Researcher: The target is the KfrA N-terminal DNA-binding domain-containing protein from Alphaproteobacteria: MERSLLQRIEVFLKESSMPPSVFGRAAVHDPRLVSDLRSGREPGLGVTCRTEHFMNKWRADHHAGRVVPQGDRRSRAFRRTGKDARA

The starting nanobody, numbered sequentially, is: EVQLVESGGGVVQPGRSLRLSCAASGFTYEDSHEHWVRQAPGKGLEWIGNIDEEGEIYYNPSLKSLVTISRDDSTNTLYLQMNSLRAEDTAIYYCARFDIDEDGDHPPIPLYWGKGTLVTVSS

Modelled complex:
Amino acid sequence: MERSLLQRIEVFLKESSMPPSVFGRAAVHDPRLVSDLRSGREPGLGVTCRTEHFMNKWRADHHAGRVVPQGDRRSRAFRRTGKDARA
Amino acid sequence: EVQLVESGGGVVQPGRSLRLSCAASGFTYEDSHEHWVRQAPGKGLEWIGNIDEEGEIYYNPSLKSLVTISRDDSTNTLYLQMNSLRAEDTAIYYCARFDIDEDGDHPPIPLYWGKGTLVTVSS
């Protein structure tokens, strides 16, 4: 039987020791993603593609001896600039 | 206008190989991730793999030995080679492109995906 996206995410969380909220934030900017999936929500195409890419890129980086658990630097920098501009 | 058209599906016997194509028009190659996803009857979406904007290819580990993703830049065409097909590989196969230049609010939804191409593996 093929594993569902949630099952594949659960394996990844155990493998990486990443908290569920950290995973959701990093992969799809949604810290509640994992809890929503655990509650039976069906993942759409966007969530499926982004989470699978994130997990496999993480694994590839980990094999290369680099661990980059944080999100895209450009996204992070953009968000900080936007918040600062409001202040 | 951006358009994605999958082709190459059909009825094949178990053990055979098949190559799917995704022809893209109306956009540039750069700054996009290109994905293959499938959905078997009555099941959820299953991610097959993608090519990122740097040309790095990532695969679903469960499928890595059975599939190969490639791209022909001259024809703007994405390919999925599938080998040793089994009944479980019966599905509609979709290609999708995502904009990787995300804004700070939310990741964008897929920019575009095709209608899919049906692959039926039956003896």

Modeller: All structures and binding effects here are computed predictions rather than measurements.

Researcher: What are H35L and P107W likely to do to binding?

Modeller: Likely diminish it greatly, so the start stays the running best. Binder H35, in CDR1, rests against target C49, while P107 in CDR3 has no stable contact. The mutant has no reliable pose to inspect. Losing H35 is a plausible cause, but the bulky tryptophan could contribute.

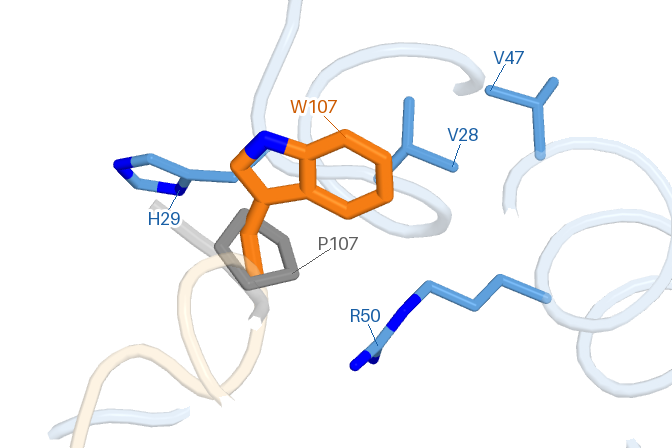
P107W with target V28, H29, V47 and R50, showing the old side chain in gray, the new in orange and the target's residues in blue. The close-ups each come from a single predicted structure, whose polar contacts are dashed; some don't hold up in repeat predictions, and the text doesn't count them.

Researcher: I'm worried P107A and P108G might wreck binding. Should I be?

Modeller: No, predicted binding hardly moves, and neither is kept. In CDR3, A107 grazes target H29, while G108 loses proline's faint contact with target R50. These rigid prolines seem to contribute little in this design.

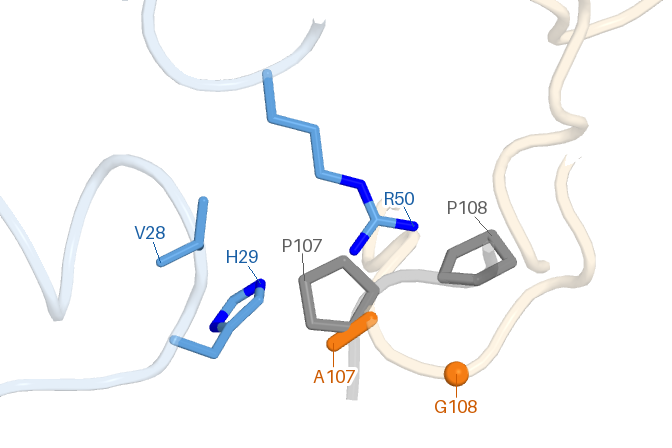
P107A and P108G with target V28, H29 and R50.

Researcher: If H35I and I109W were made, would binding suffer?

Modeller: Yes, predicted binding suffers badly, so both are dropped. Beforehand, H35 meets target C49 and CDR3's I109 just brushes target R50. Afterwards there is no dependable pose, so the contacts can't say which change hurts.

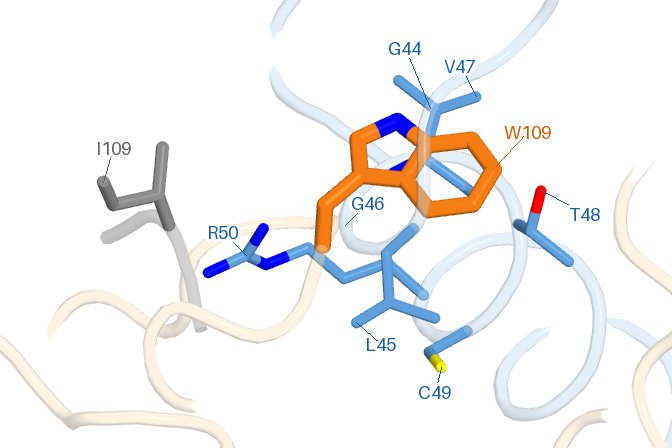
I109W, laid onto the earlier pose, with target G44 through R50.

Researcher: Are Y29S and E102D likely to be harmful?

Modeller: No, they are predicted to be neutral and aren't kept. The pose moves, but neither position 29 in CDR1 nor 102 in CDR3 holds the target steadily before or after, which probably explains the tolerance.

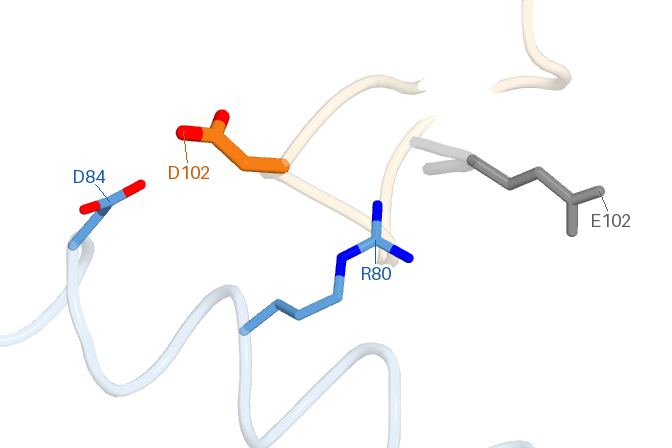
E102D with target R80 and D84, the old binder laid onto the new pose.

Researcher: What are H35F and Y59S likely to do?

Modeller: They are expected to diminish binding, so we discard them. F35 reaches target H53 as well as C49, and CDR2 position 59 skims target N56 either way. Binder K43 gains a salt bridge to target E2, but binder W47 and F98 lose their packing against target C49 and G46, respectively. The larger ring may nudge its neighbours out of place.

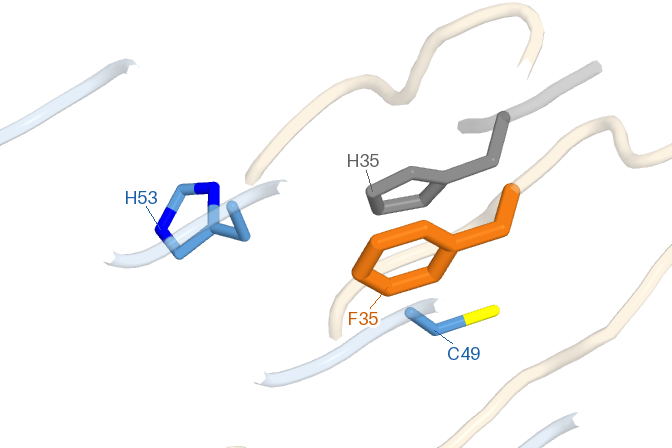
H35F with target C49 and H53.

Researcher: Should I worry about Y58F and P107L?

Modeller: No, they seem to leave predicted binding alone, and neither is kept. Y58 in CDR2 lies against target H53, N56 and K57, whereas F58 meets N56 and A60. Position 107 stays unengaged. A new salt bridge from binder D52 to target K57 may offset losses that include binder N50's hydrogen bond to target H53.

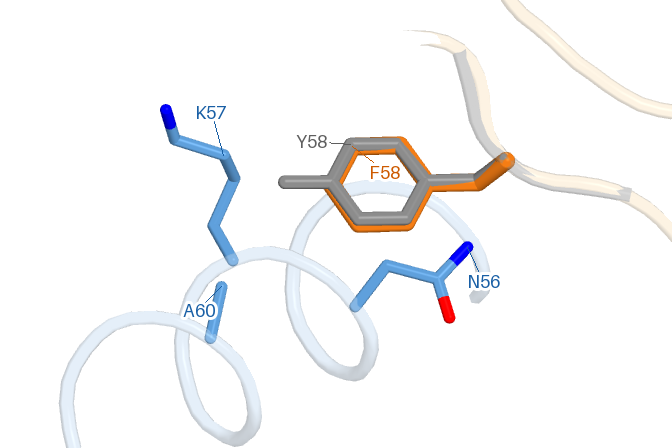
Y58F with target N56, K57 and A60, the old binder laid onto the new pose.

Researcher: If F98H and P108D were made, would binding suffer?

Modeller: No, predicted binding improves greatly, making this the running best. In CDR3, F98 lies against target G46, C49 and R50, whereas H98 only grazes R50. D108 loses proline's light touch on that arginine. The gain appears elsewhere: the pose shifts, and binder D105 nestles against target R50, forms a salt bridge with it and makes a backbone hydrogen bond to target H29. The changes plausibly let the loop bring its acid to the positive charge.

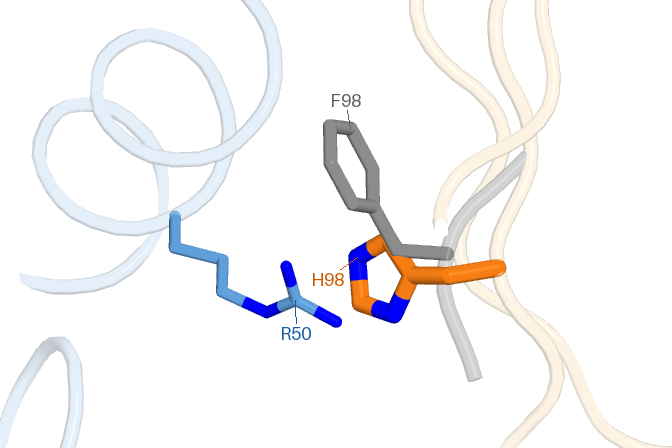
F98H with target R50, the old binder laid onto the new pose.

Researcher: Are D52Y and D105Y likely to be harmful?

Modeller: Yes, they are predicted to be very harmful and are dropped. In CDR2, Y52 adds target K57 to the aspartate's contact with H53. Y105 keeps the backbone bond and leans on target V28 and H29, but leaves R50. Extra aromatic packing seems a poor trade for two negative charges beside basic residues.

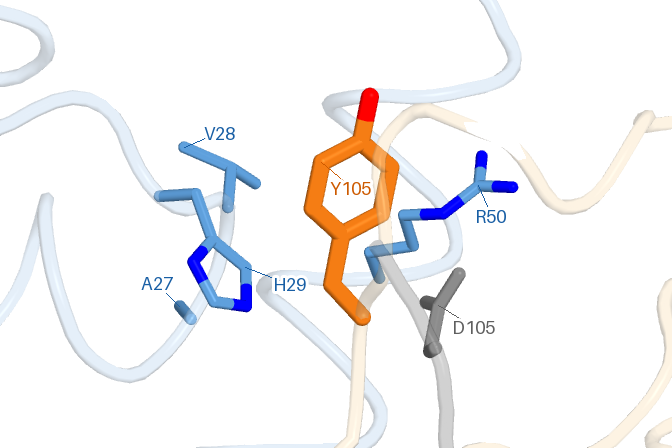
D105Y with target A27, V28, H29 and R50.

Researcher: What is D105Y likely to do alongside H98F?

Modeller: Likely diminish binding, so the running best stands. The restored F98 presses against target R50, and Y105 against target R50 and H53, with its backbone bond intact. The salt bridge is again missing, and binder L111 leaves target C49. Touching the arginine apparently doesn't replace pairing with its charge.

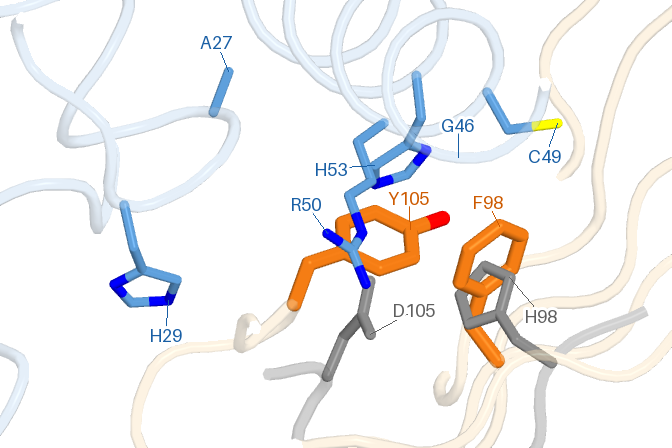
D105Y and H98F with target A27, H29, G46, C49, R50 and H53.

Researcher: I'm worried Y58G and D105L might wreck binding. Should I be?

Modeller: Yes, binding is predicted to worsen sharply, and both are discarded. Y58 covers target H53, N56, K57 and A60, while glycine scarcely reaches N56. L105 loses both the salt bridge and the backbone bond, only skimming target A27, H29 and R50. Two patches thin out together, and either could matter.

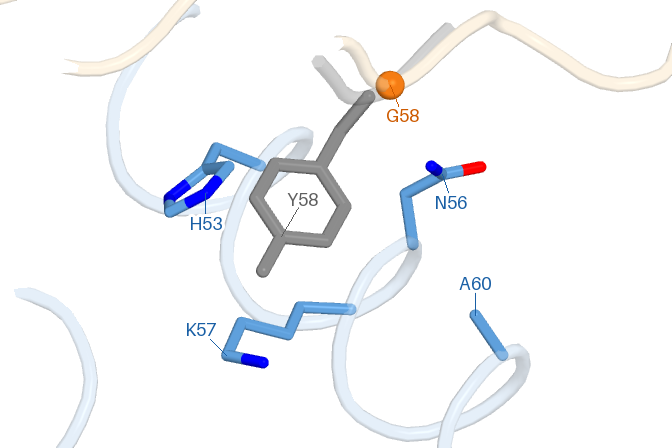
Y58G with target H53, N56, K57 and A60.

Researcher: If H33Q and E54D were made, would binding suffer?

Modeller: No, it should hold steady, and neither is kept. Q33 in CDR1 takes over histidine's packing against target H53. CDR2 position 54 stays acidic and trades a glancing contact with target A85 for one with R76.

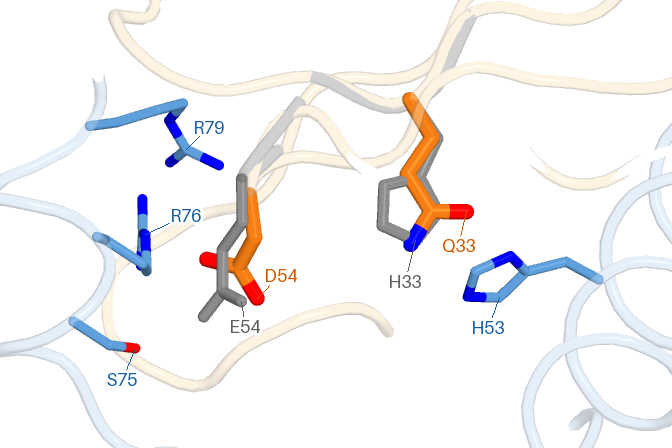
E54D and H33Q with target H53, S75, R76 and R79, the old binder laid onto the new pose.

Researcher: Are H35F and D105N likely to be harmful?

Modeller: Yes, predicted binding falls steeply, so both go. H35 sits against target C49, and D105 pairs with target R50 through a charge that asparagine lacks. No trustworthy pose emerges, so the blame can't be divided.

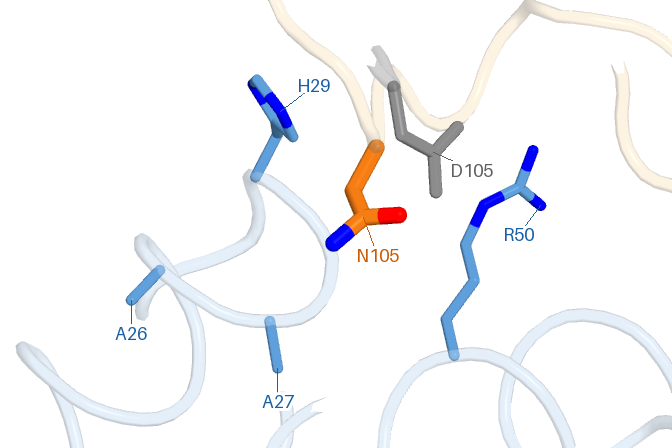
D105N, laid onto the earlier pose, with target A26, A27, H29 and R50.

Researcher: What are H33V and E56A likely to do?

Modeller: They are expected to enhance binding, and this becomes the running best. The compact, nonpolar V33 still meets target H53, and CDR2 position 56 has no lasting contact either way. As the pose adjusts, binder D52 and E53 gain salt bridges to target K57, and framework L45 meets target G44. These may outweigh binder W47 leaving target C49, H53 and N56, though neither change can be credited alone.

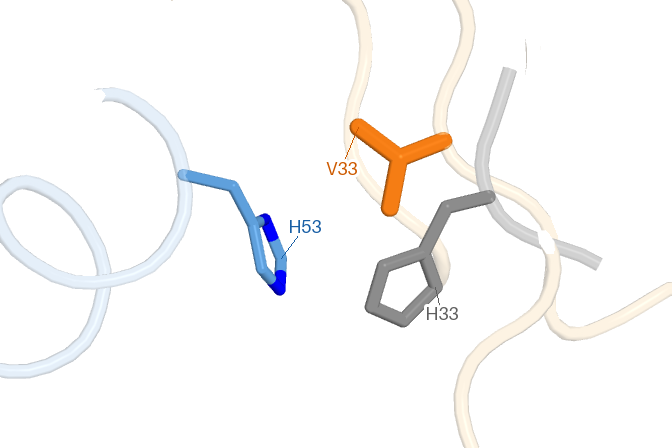
H33V with target H53.

Researcher: Should I worry about H35K and A96W?

Modeller: Yes, binding is predicted to be far worse, and neither is kept. H35 rests on target C49, which CDR3's A96 just reaches. A charge and a large ring may not fit there, but there is no credible pose to check.

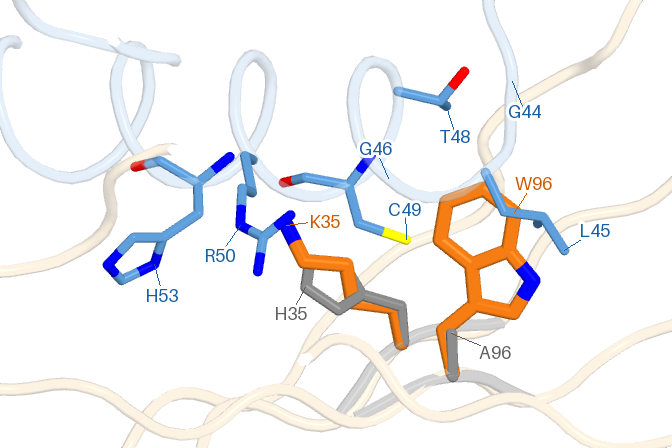
H35K and A96W, laid onto the earlier pose, with target G44, L45, G46, T48, C49, R50 and H53.

Researcher: If Y58T and L111F were made, would binding suffer?

Modeller: No, predicted binding holds steady, leaving the running best unchanged. Y58 now lies only against target N56, which threonine also manages. In CDR3, F111 covers target L45, G46 and C49 as leucine does, so that patch seems to accept either hydrophobic side chain.

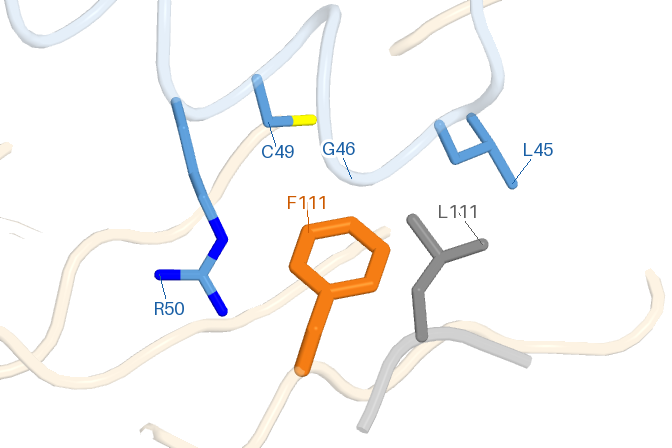
L111F with target L45, G46, C49 and R50.

Researcher: Are H35M and P107L likely to be harmful?

Modeller: Yes, the predicted loss is large, so both are rejected. The mutant finds no reliable pose. P107L was tolerated earlier, which points toward losing H35 against target C49. However, P107 now rests on target H29, so it may matter too.

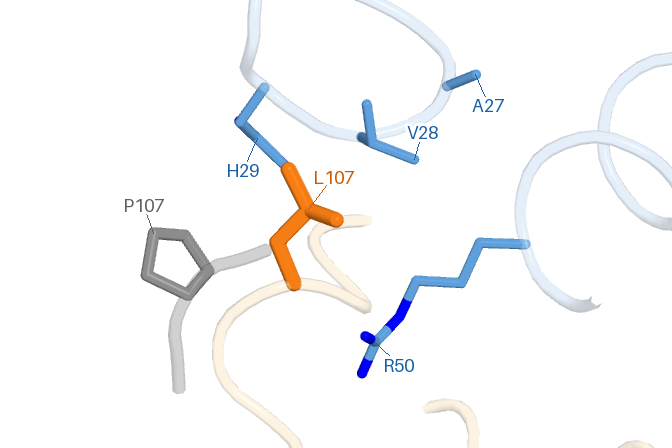
P107L, laid onto the earlier pose, with target A27, V28, H29 and R50.

Researcher: What are E54D and I109D likely to do?

Modeller: They should enhance binding, and both are kept. D54 retains the salt bridge that E54 now makes with target K57, and D109 retains a backbone hydrogen bond to target R50. Nearby, binder P107 gains packing against target V28, and binder D108 a hydrogen bond to target H29. Another acid near the arginine may help seat CDR3, though the changes aren't separated in this design.

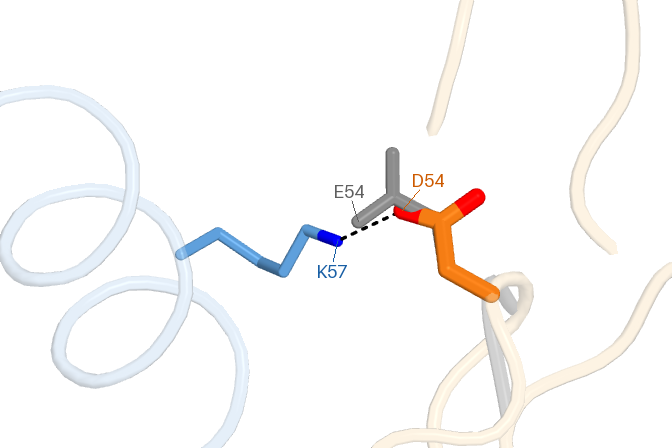
E54D with target K57, the old binder laid onto the new pose.

Researcher: Which design is best overall?

Modeller: The one carrying H33V, E54D, E56A, F98H, P108D and I109D. Its modelled interface is confident, and it is predicted to bind far better than the start: EVQLVESGGGVVQPGRSLRLSCAASGFTYEDSVEHWVRQAPGKGLEWIGNIDEDGAIYYNPSLKSLVTISRDDSTNTLYLQMNSLRAEDTAIYYCARHDIDEDGDHPDDPLYWGKGTLVTVSS

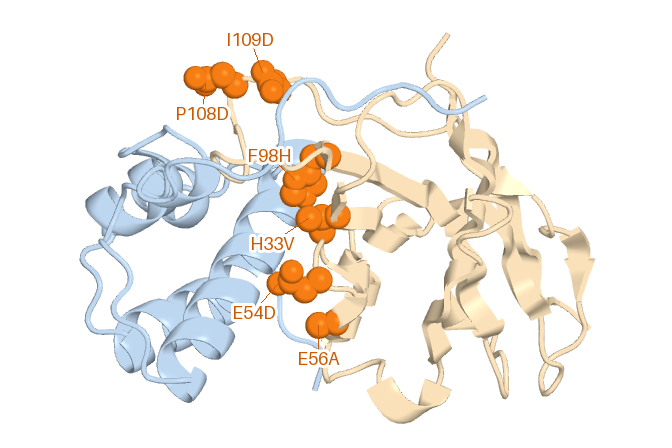
The final complex, with the target pale blue, the binder pale orange and side chains that differ from the start as orange spheres.

Researcher: What does this target want from a binder?

Modeller: The predictions favor acids facing its basic residues: binder D52, E53 and D54 around target K57, and binder D105 against target R50. CDR3 also holds that arginine through backbone bonds from H106 and D109, while P107 and D108 engage the target around H29.

They also favor hydrophobic cover for target L45, supplied by binder V37, L45, W113 and leucine or phenylalanine at 111. Against target H53, the best design places a compact valine at 33 and histidine at 98.

They argue for keeping binder H35 against target C49 and avoiding neutral residues at 105. Every mutant replacing either residue fares worse, though always with a second change present. Finally, they give no reward for added aromatic bulk, and the contacts gained in the improved designs lie away from the changed residues, so each change needs judging across the whole interface.